# Shaping a minibinder against a bacterial glyoxalase-family protein

The target is a bacterial protein of the glyoxalase/bleomycin resistance/extradiol dioxygenase family, and the binder has 91 residues.

Target sequence: MATRVFINLPVKDLERSMAFFNGLGYSFNPQFTDDRAACMVVNEHIYVMMLVESYFKTFTRKEISNAHQATEVLLALDAASREEVQQTITKATELGGSIYAEPQDHGWMYQHSFADPDGHQWEIVYMDPTNIPNS

Starting binder: GKVAKKVVKEIKKAGEEIKKSKDEEEKKKAKELVKKAEEQEDFEYPEREQRLLKRIAKIVGKNTKKGESYEVLLKMIENAVKIMEYKKKQN

Predicted structure:
Amino acid sequence: MATRVFINLPVKDLERSMAFFNGLGYSFNPQFTDDRAACMVVNEHIYVMMLVESYFKTFTRKEISNAHQATEVLLALDAASREEVQQTITKATELGGSIYAEPQDHGWMYQHSFADPDGHQWEIVYMDPTNIPNS
Amino acid sequence: GKVAKKVVKEIKKAGEEIKKSKDEEEKKKAKELVKKAEEQEDFEYPEREQRLLKRIAKIVGKNTKKGESYEVLLKMIENAVKIMEYKKKQN
């Protein structure tokens, strides 16, 4: 069974992306961060590799999608509270991200979303611990 | 080297802002990080790593100037020092 996930995202401007996620409170793994890639650490099991497009293209024969015009994937990260969800979205917009949908409140779950500067879509989710399915 | 000195300069500025914190642990940690950064100041990083370090200096400097929280600034300079130390060991 895998113990880690590495999610690769193409970025047009690595400095811009690093500034954005650094401002949200994320750090970068020194071993896998250089002038072409930044390895954002979510935790010891979850990493997001931001690769400049020229480098990203070396790993695929397909075109890089335009995340500003089409949904590619939705990346969901949990939060400890409804307040943390709200604070993250507010900070993301201050840093140059955007909101593309209203928050969702299903009682057992509160979620809001932002697009980062490259248009990649992030969901920040609080789930009530007493109502999380299969837990 | 020149790029290392730029990063260290910005880390020192962030450290001066963190000295205003009422949290004694934040101030102590910032002092330690500034010292570690200064130990890398004279190293001449290769061109590829210079580009990365210039970006890091800009990010730290911008967040210090806009008055970012002490907790976030501390995380930023800690990460900057770790990157500097790791890249130095690789060369």

The site includes a target helix bearing Glu15, Met18, Ala19, Asn22 and Gly23, and the following loop, which passes through Phe28 and Pro30 to acidic Asp34 and Asp35. The binder meets it with helices 3 and 4. All structures and binding outcomes here come from computer prediction, not experiment.

Each mutant is made from the running best, initially the starting binder, and compared with it.

## The middle of the interface

Q: Binder Ile59, on helix 3, rests against target Met18 and Ala19. What happens with Ile59 to Leu?

A: The modelled interaction gets much weaker. Leucine keeps both contacts and adds target Glu15, so the contacts don't explain the drop. The two side chains branch at different carbons, and shape may matter here.

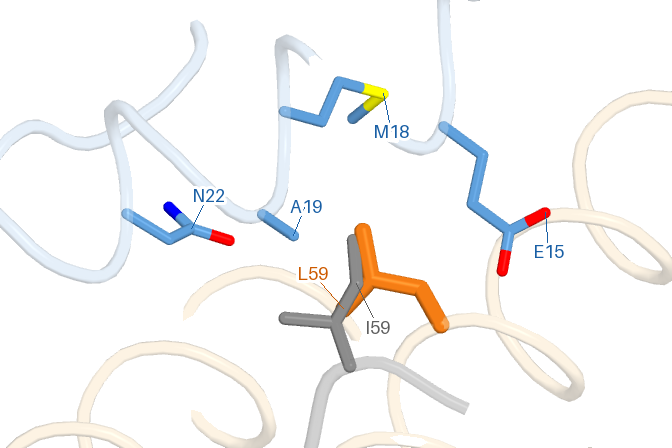
Ile59 to Leu beside Glu15, Met18, Ala19 and Asn22, with the old side chain gray, the new one orange and target residues blue. Dashes in these pictures mark polar contacts in a single prediction; the text follows the consensus of the predictions, so the two can differ.

Q: On helix 4, binder Asn79 touches target Ser27 and Phe28 and hydrogen-bonds to the Phe28 backbone. What does Asn79 to Lys do?

A: Predicted affinity falls sharply, and the binder has no reliable placement. A long, charged side chain probably fits poorly against this loop.

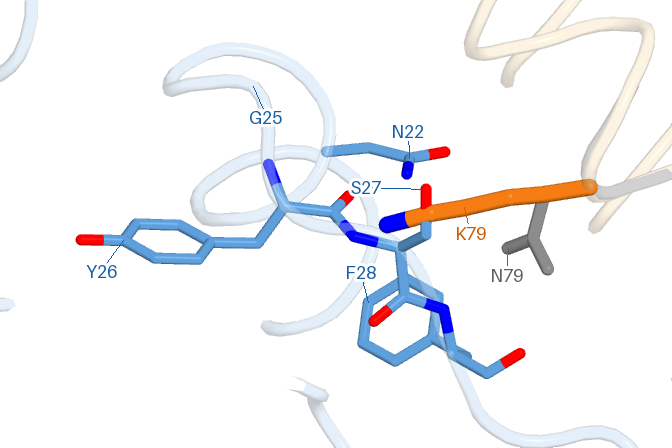
Asn79 to Lys, laid onto the earlier pose, near target Asn22, Ser27 and Phe28.

Q: Binder Ile59 meets target Met18 and Ala19, while Tyr86 on helix 4 lies against target Pro30 and Gln31. What about Ile59 to Val with Tyr86 to Met?

A: This mutant ranks far worse, and its position on the target is uncertain. Valine is a carbon shorter and methionine lacks a flat ring, so either could cost packing.

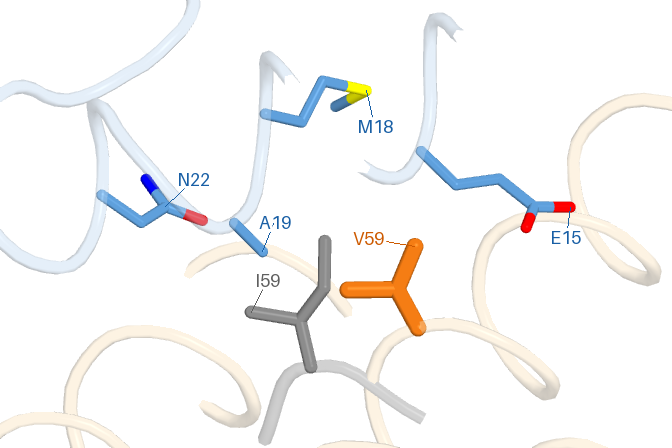
Ile59 to Val near target Glu15, Met18 and Ala19.

## Helix 3 and its neighbors

Q: Binder Arg48 touches target Asp35, and Leu52 nestles among target Met18, Thr33 and Asp34. How does Arg48 to Asp with Leu52 to Ile fare?

A: The predicted effect is strongly negative, with no dependable docking arrangement. Isoleucine may fit the patch badly, or aspartate may be repelled by the acidic loop; the pair cannot tell us which.

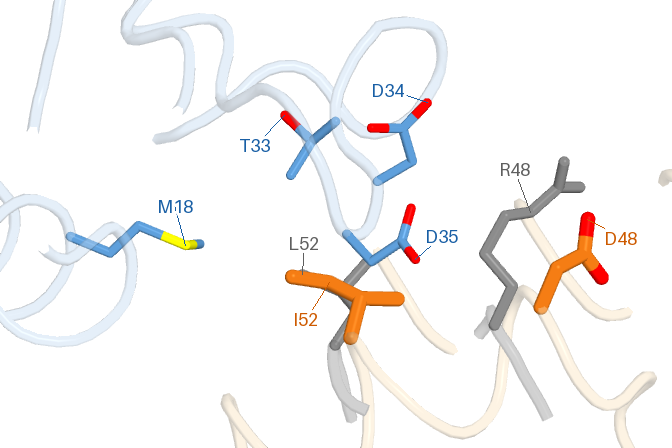
Leu52 to Ile and Arg48 to Asp near target Met18, Thr33, Asp34 and Asp35.

Q: Binder Asn63, on helix 3, has no steady contact with the target. What comes of Asn63 to Gln?

A: Predicted affinity rises, making this the running best. Gln63 hydrogen-bonds to the backbone of target Ala19, presumably because one extra carbon brings its amide within reach. The gain comes despite binder Lys58 losing its salt bridge to target Glu15.

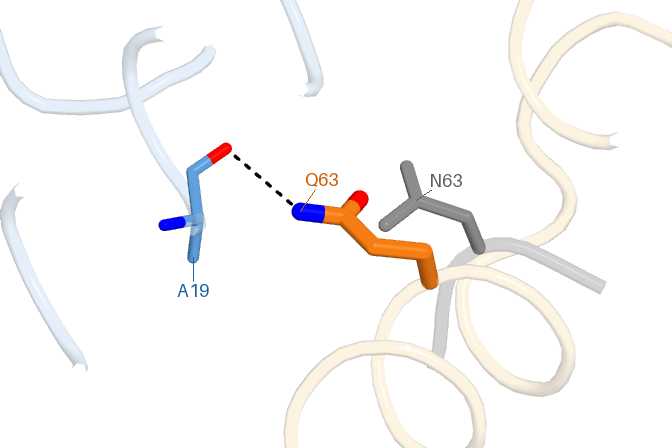
Asn63 to Gln beside target Ala19.

Q: Binder Glu49 on helix 3 makes no lasting target contact, and Met76 on helix 4 now only grazes target Asn22. What follows from Glu49 to Asn with Met76 to Ala?

A: The pair is computed to be favorable and is carried forward. Asn49 stays out of contact, but the Ala76 backbone hydrogen-bonds to Asn22. Binder Gln63 also bonds to Asn22, and Lys66 to the target's Glu94 backbone. Alanine may allow a closer approach, though removing a negative charge could help too.

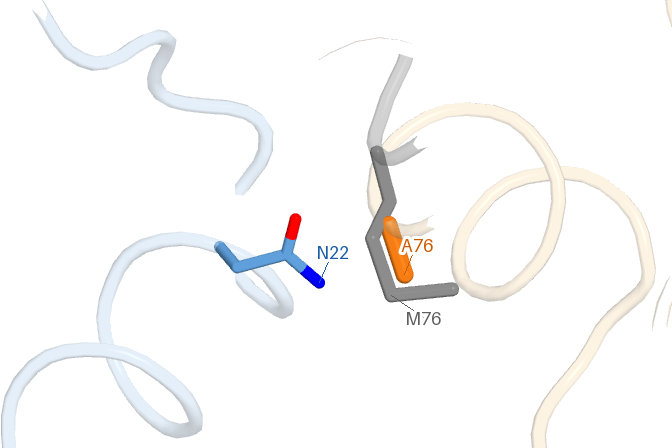
Met76 to Ala beside target Asn22.

Q: Binder Arg55 touches target Leu14 and Glu15 and bonds to the Asp35 backbone, while Lys82 on helix 4 skims target Pro30. What about Arg55 to Lys with Lys82 to Glu?

A: The modelled interaction gets stronger, and both mutations join the running best. Lys55 lies against target Glu15 and Asp35, Glu82 brushes Phe28 and Pro30, and binder Leu52 regains contact with Met18. Slimmer lysine may settle more easily between the two acids, but neither mutation is tested alone.

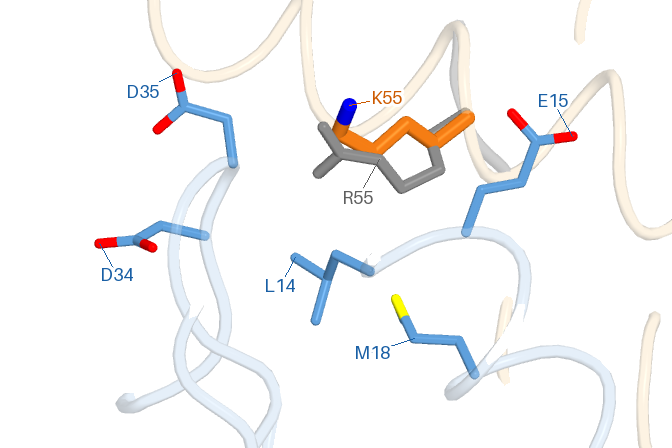
Arg55 to Lys among target Leu14, Glu15, Met18 and Asp35.

## Around target Asn22

Q: Binder Ala76 and Asn79 both hydrogen-bond to target Asn22, and Asn79 also bonds to the Tyr26 and Phe28 backbone. How does Ala76 to Tyr with Asn79 to Glu rank?

A: It ranks far worse. Tyr76 spreads over target Ala19, Asn22 and Gly23, and Glu79 keeps bonds to Asn22 and Phe28, but binder Gln63 loses both its hydrogen bonds. The ring may displace Gln63, and the new charge may be unwelcome.

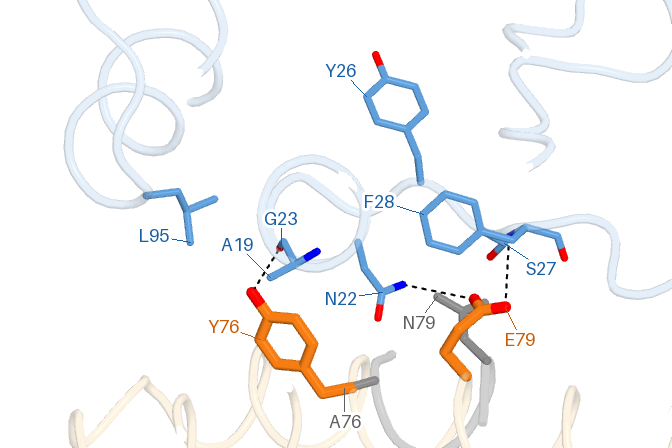
Asn79 to Glu and Ala76 to Tyr near target Ala19, Asn22, Gly23 and Phe28.

Q: Binder Ile59 now covers target Glu15, Met18 and Ala19, and Val72 on helix 4 sits against target Gly23. What does Ile59 to Ala with Val72 to Gly do?

A: Predicted affinity falls. Ala59 reaches only Glu15, Gly72 hardly meets the target, and binder Leu52 slips off Met18. Lost nonpolar packing is a likely cause, and glycine can also loosen a helix.

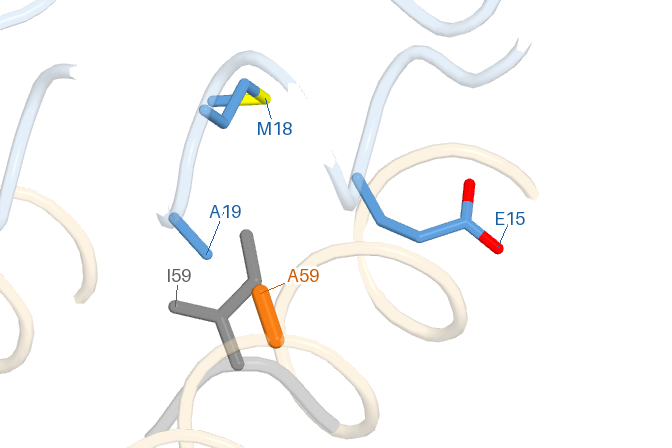
Ile59 to Ala near target Glu15, Met18 and Ala19.

Q: Binder Arg48 now forms salt bridges with target Asp34 and Asp35, close to the like-charged Arg36. Binder Asn79 links target Asn22 to the loop backbone. What about Arg48 to Trp with Asn79 to Thr?

A: The ranking hardly moves, so the running best stays. Trp48 only brushes Asp35, while Thr79 keeps the Asn22 bond without the backbone bonds. The lost links may be dispensable, or offset by a new salt bridge from binder Glu71 to target Lys91.

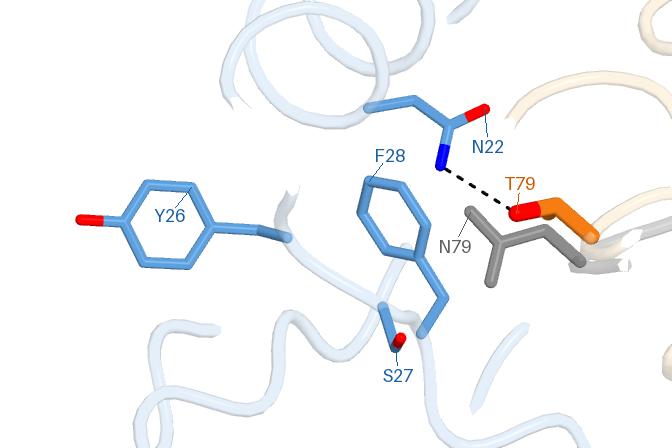
Asn79 to Thr near target Asn22, Tyr26 and Phe28.

Q: Binder Asn79 bonds to target Asn22, Tyr26 and Phe28, and Tyr86 leans on target Pro30 and Gln31. What happens with Asn79 to Asp and Tyr86 to Arg?

A: The predicted effect is negative. Asp79 bonds to Asn22, Ser27 and the Phe28 backbone, and Arg86 keeps tyrosine's partners, but binder Gln63 loses both hydrogen bonds. Every charged residue tried at 79 appears in a poorer mutant, which suggests a preference for neutrality, though Arg86 may share the blame.

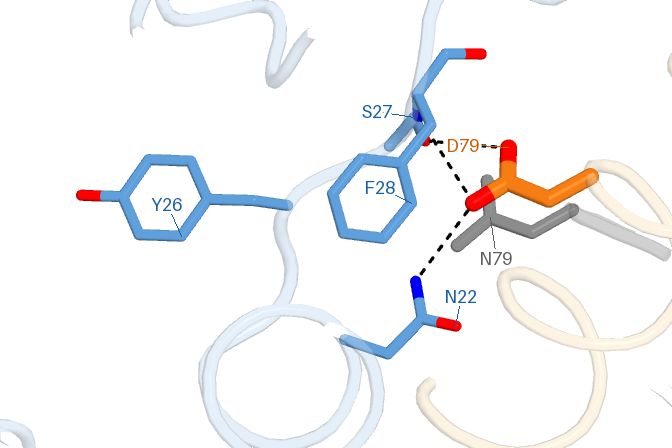
Asn79 to Asp near target Asn22, Ser27 and Phe28.

## Target Met18 and the surrounding acids

Q: Binder Ile59 covers target Glu15, Met18 and Ala19, and Lys62 forms a salt bridge with Glu15. How does Ile59 to Ala with Lys62 to Ser fare?

A: The modelled interaction gets much weaker. Ala59 again touches only Glu15, and Ser62 finds no steady partner. Binder Lys55 takes over the salt bridge, so uncovering Met18, which Leu52 also leaves, seems the likelier problem.

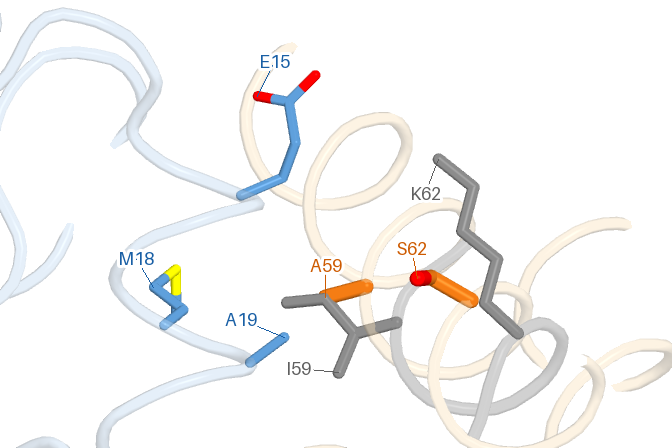
Ile59 to Ala and Lys62 to Ser near target Glu15, Met18 and Ala19.

Q: Binder Leu52 and Ile59 share target Met18, with Leu52 also touching Thr33 and Asp34. What comes of Leu52 to Phe with Ile59 to Val?

A: The pair is computed to be highly unfavorable. Val59 keeps isoleucine's partners, but Phe52 trades Met18 for Asp35, which binder Arg51 and Lys55 stop packing against. The ring may crowd the loop, although valine could also fit less snugly.

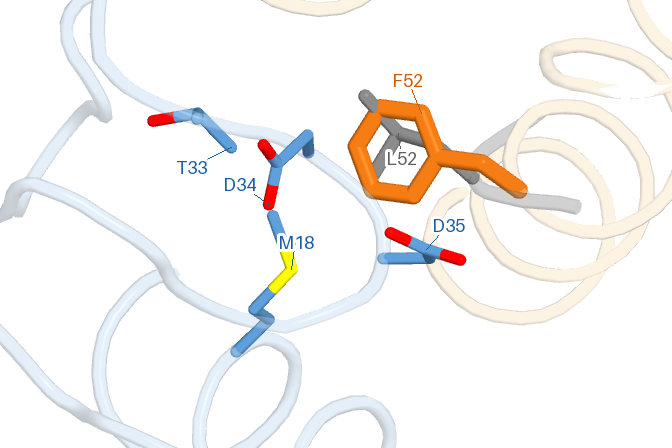
Leu52 to Phe near target Met18, Thr33, Asp34 and Asp35.

Q: Binder Arg48 pairs with target Asp34 and Asp35, and the Ala76 backbone bonds to target Asn22. What about Arg48 to Glu with Ala76 to Leu?

A: Predicted affinity is essentially unchanged, and neither mutation is kept. Glu48 just skims Asp35, while Leu76 rests on Asn22. Tolerating a charge reversal suggests that Arg48's salt bridges add little, perhaps because nearby target Arg36 offsets them.

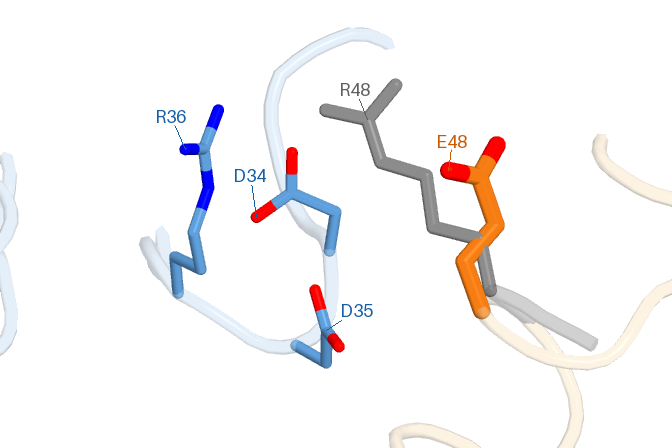
Arg48 to Glu near target Asp34, Asp35 and Arg36.

Q: With binder Ile59 seated on target Glu15, Met18 and Ala19, what does Ile59 to Tyr do?

A: This mutant ranks worse. Tyrosine keeps all three contacts and hydrogen-bonds to target Asn22, but binder Leu52 loses Met18 and Lys62 loses its salt bridge. The larger ring seems to gain contacts at its neighbors' expense.

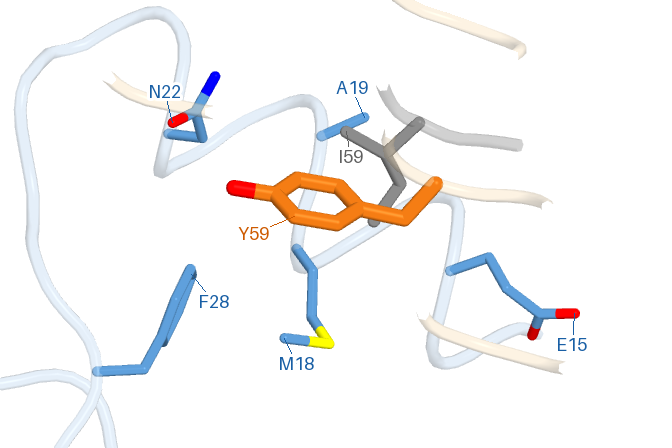
Ile59 to Tyr near target Glu15, Met18, Ala19 and Asn22.

Q: Binder Arg48 reaches target Asp34 and Asp35, and Ile59 spans target Glu15, Met18 and Ala19. What follows from Arg48 to His with Ile59 to Leu?

A: Predicted affinity falls. His48 scarcely reaches Asp35, Leu59 loses Glu15, and binder Leu52 comes off Met18. Leucine is the stronger suspect, since it fared badly alone and position 48 has tolerated large changes.

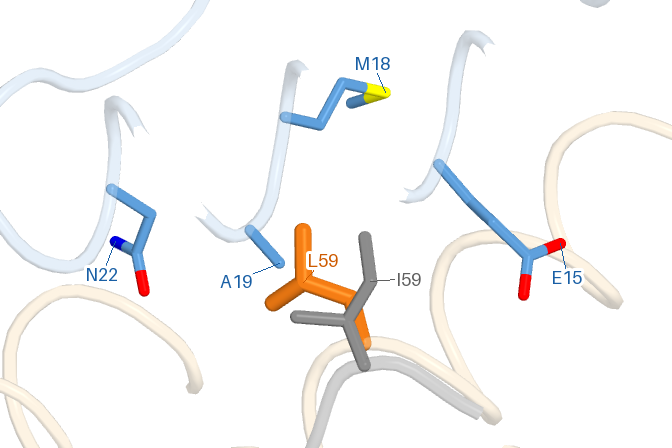
Ile59 to Leu near target Glu15, Met18 and Ala19.

Q: Binder Lys62 has its salt bridge to target Glu15. What happens with Lys62 to Asn?

A: The predicted effect is neutral, and lysine stays. Asn62 makes no steady contact, so the bridge appears to be worth little, as is common for charge pairs exposed to water.

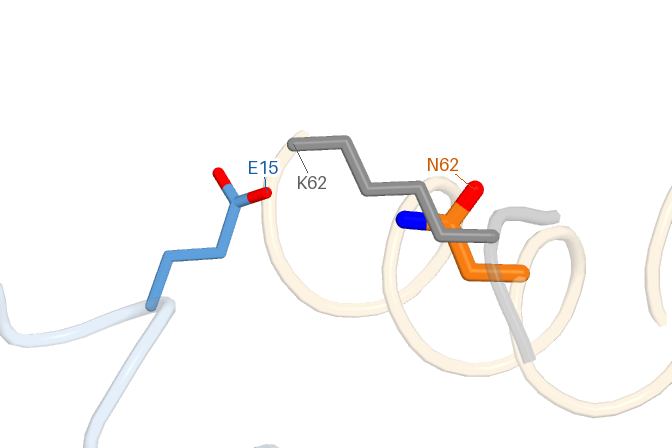
Lys62 to Asn beside target Glu15.

Q: Binder Lys58 touches target Glu15 without a salt bridge. How does Lys58 to Gln compare?

A: It ranks about the same and is not kept. Glutamine makes the same contact, which apparently needs no positive charge.

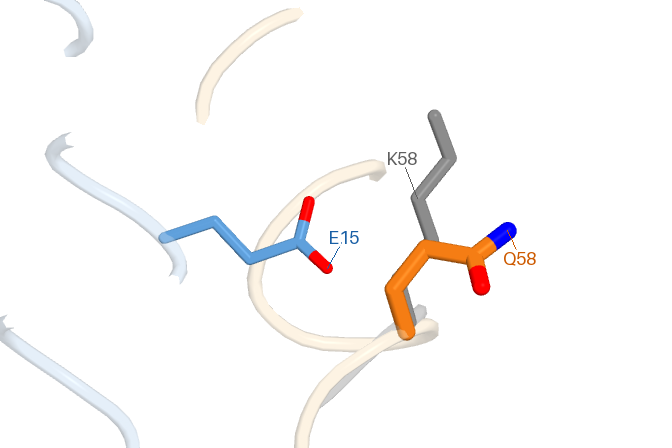
Lys58 to Gln beside target Glu15.

## What this target wants

The best design overall carries Glu49 to Asn, Arg55 to Lys, Asn63 to Gln, Met76 to Ala and Lys82 to Glu. It ranks far better than the start, and its interface is predicted with confidence.

Final binder: GKVAKKVVKEIKKAGEEIKKSKDEEEKKKAKELVKKAEEQEDFEYPERNQRLLKKIAKIVGKQTKKGESYEVLLKAIENAVEIMEYKKKQN

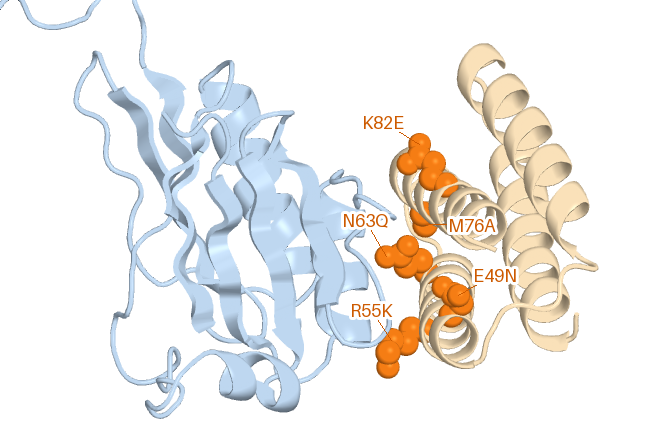
The whole final complex, with the target pale blue, the binder pale orange and side chains that differ from the start as orange spheres.

The predictions favor a closely fitted nonpolar patch over target Met18 and Ala19, made by binder Ile59 and Leu52. Every mutant that replaces Ile59 ranks worse, whether the newcomer is smaller, larger or the same size. The case for Leu52 is less certain, as it only changes alongside other residues.

Around target Asn22, they favor neutral hydrogen-bonding groups: glutamine at binder position 63, the one gain traced to a single mutation, and asparagine or perhaps threonine at 79. Alanine suits 76, where leucine also seems tolerated. Binder Tyr86, against target Pro30 and Gln31, is worth keeping on the evidence of paired mutations.

Charges near the target's acids are more negotiable. Lysine at binder position 55 belongs to a favorable pair, while 48, 58 and 62 can each lose their positive charge with little predicted effect. The predictions argue against reshaping position 59, placing a charge at 79 and, more tentatively, putting aromatic rings at 52 or 76.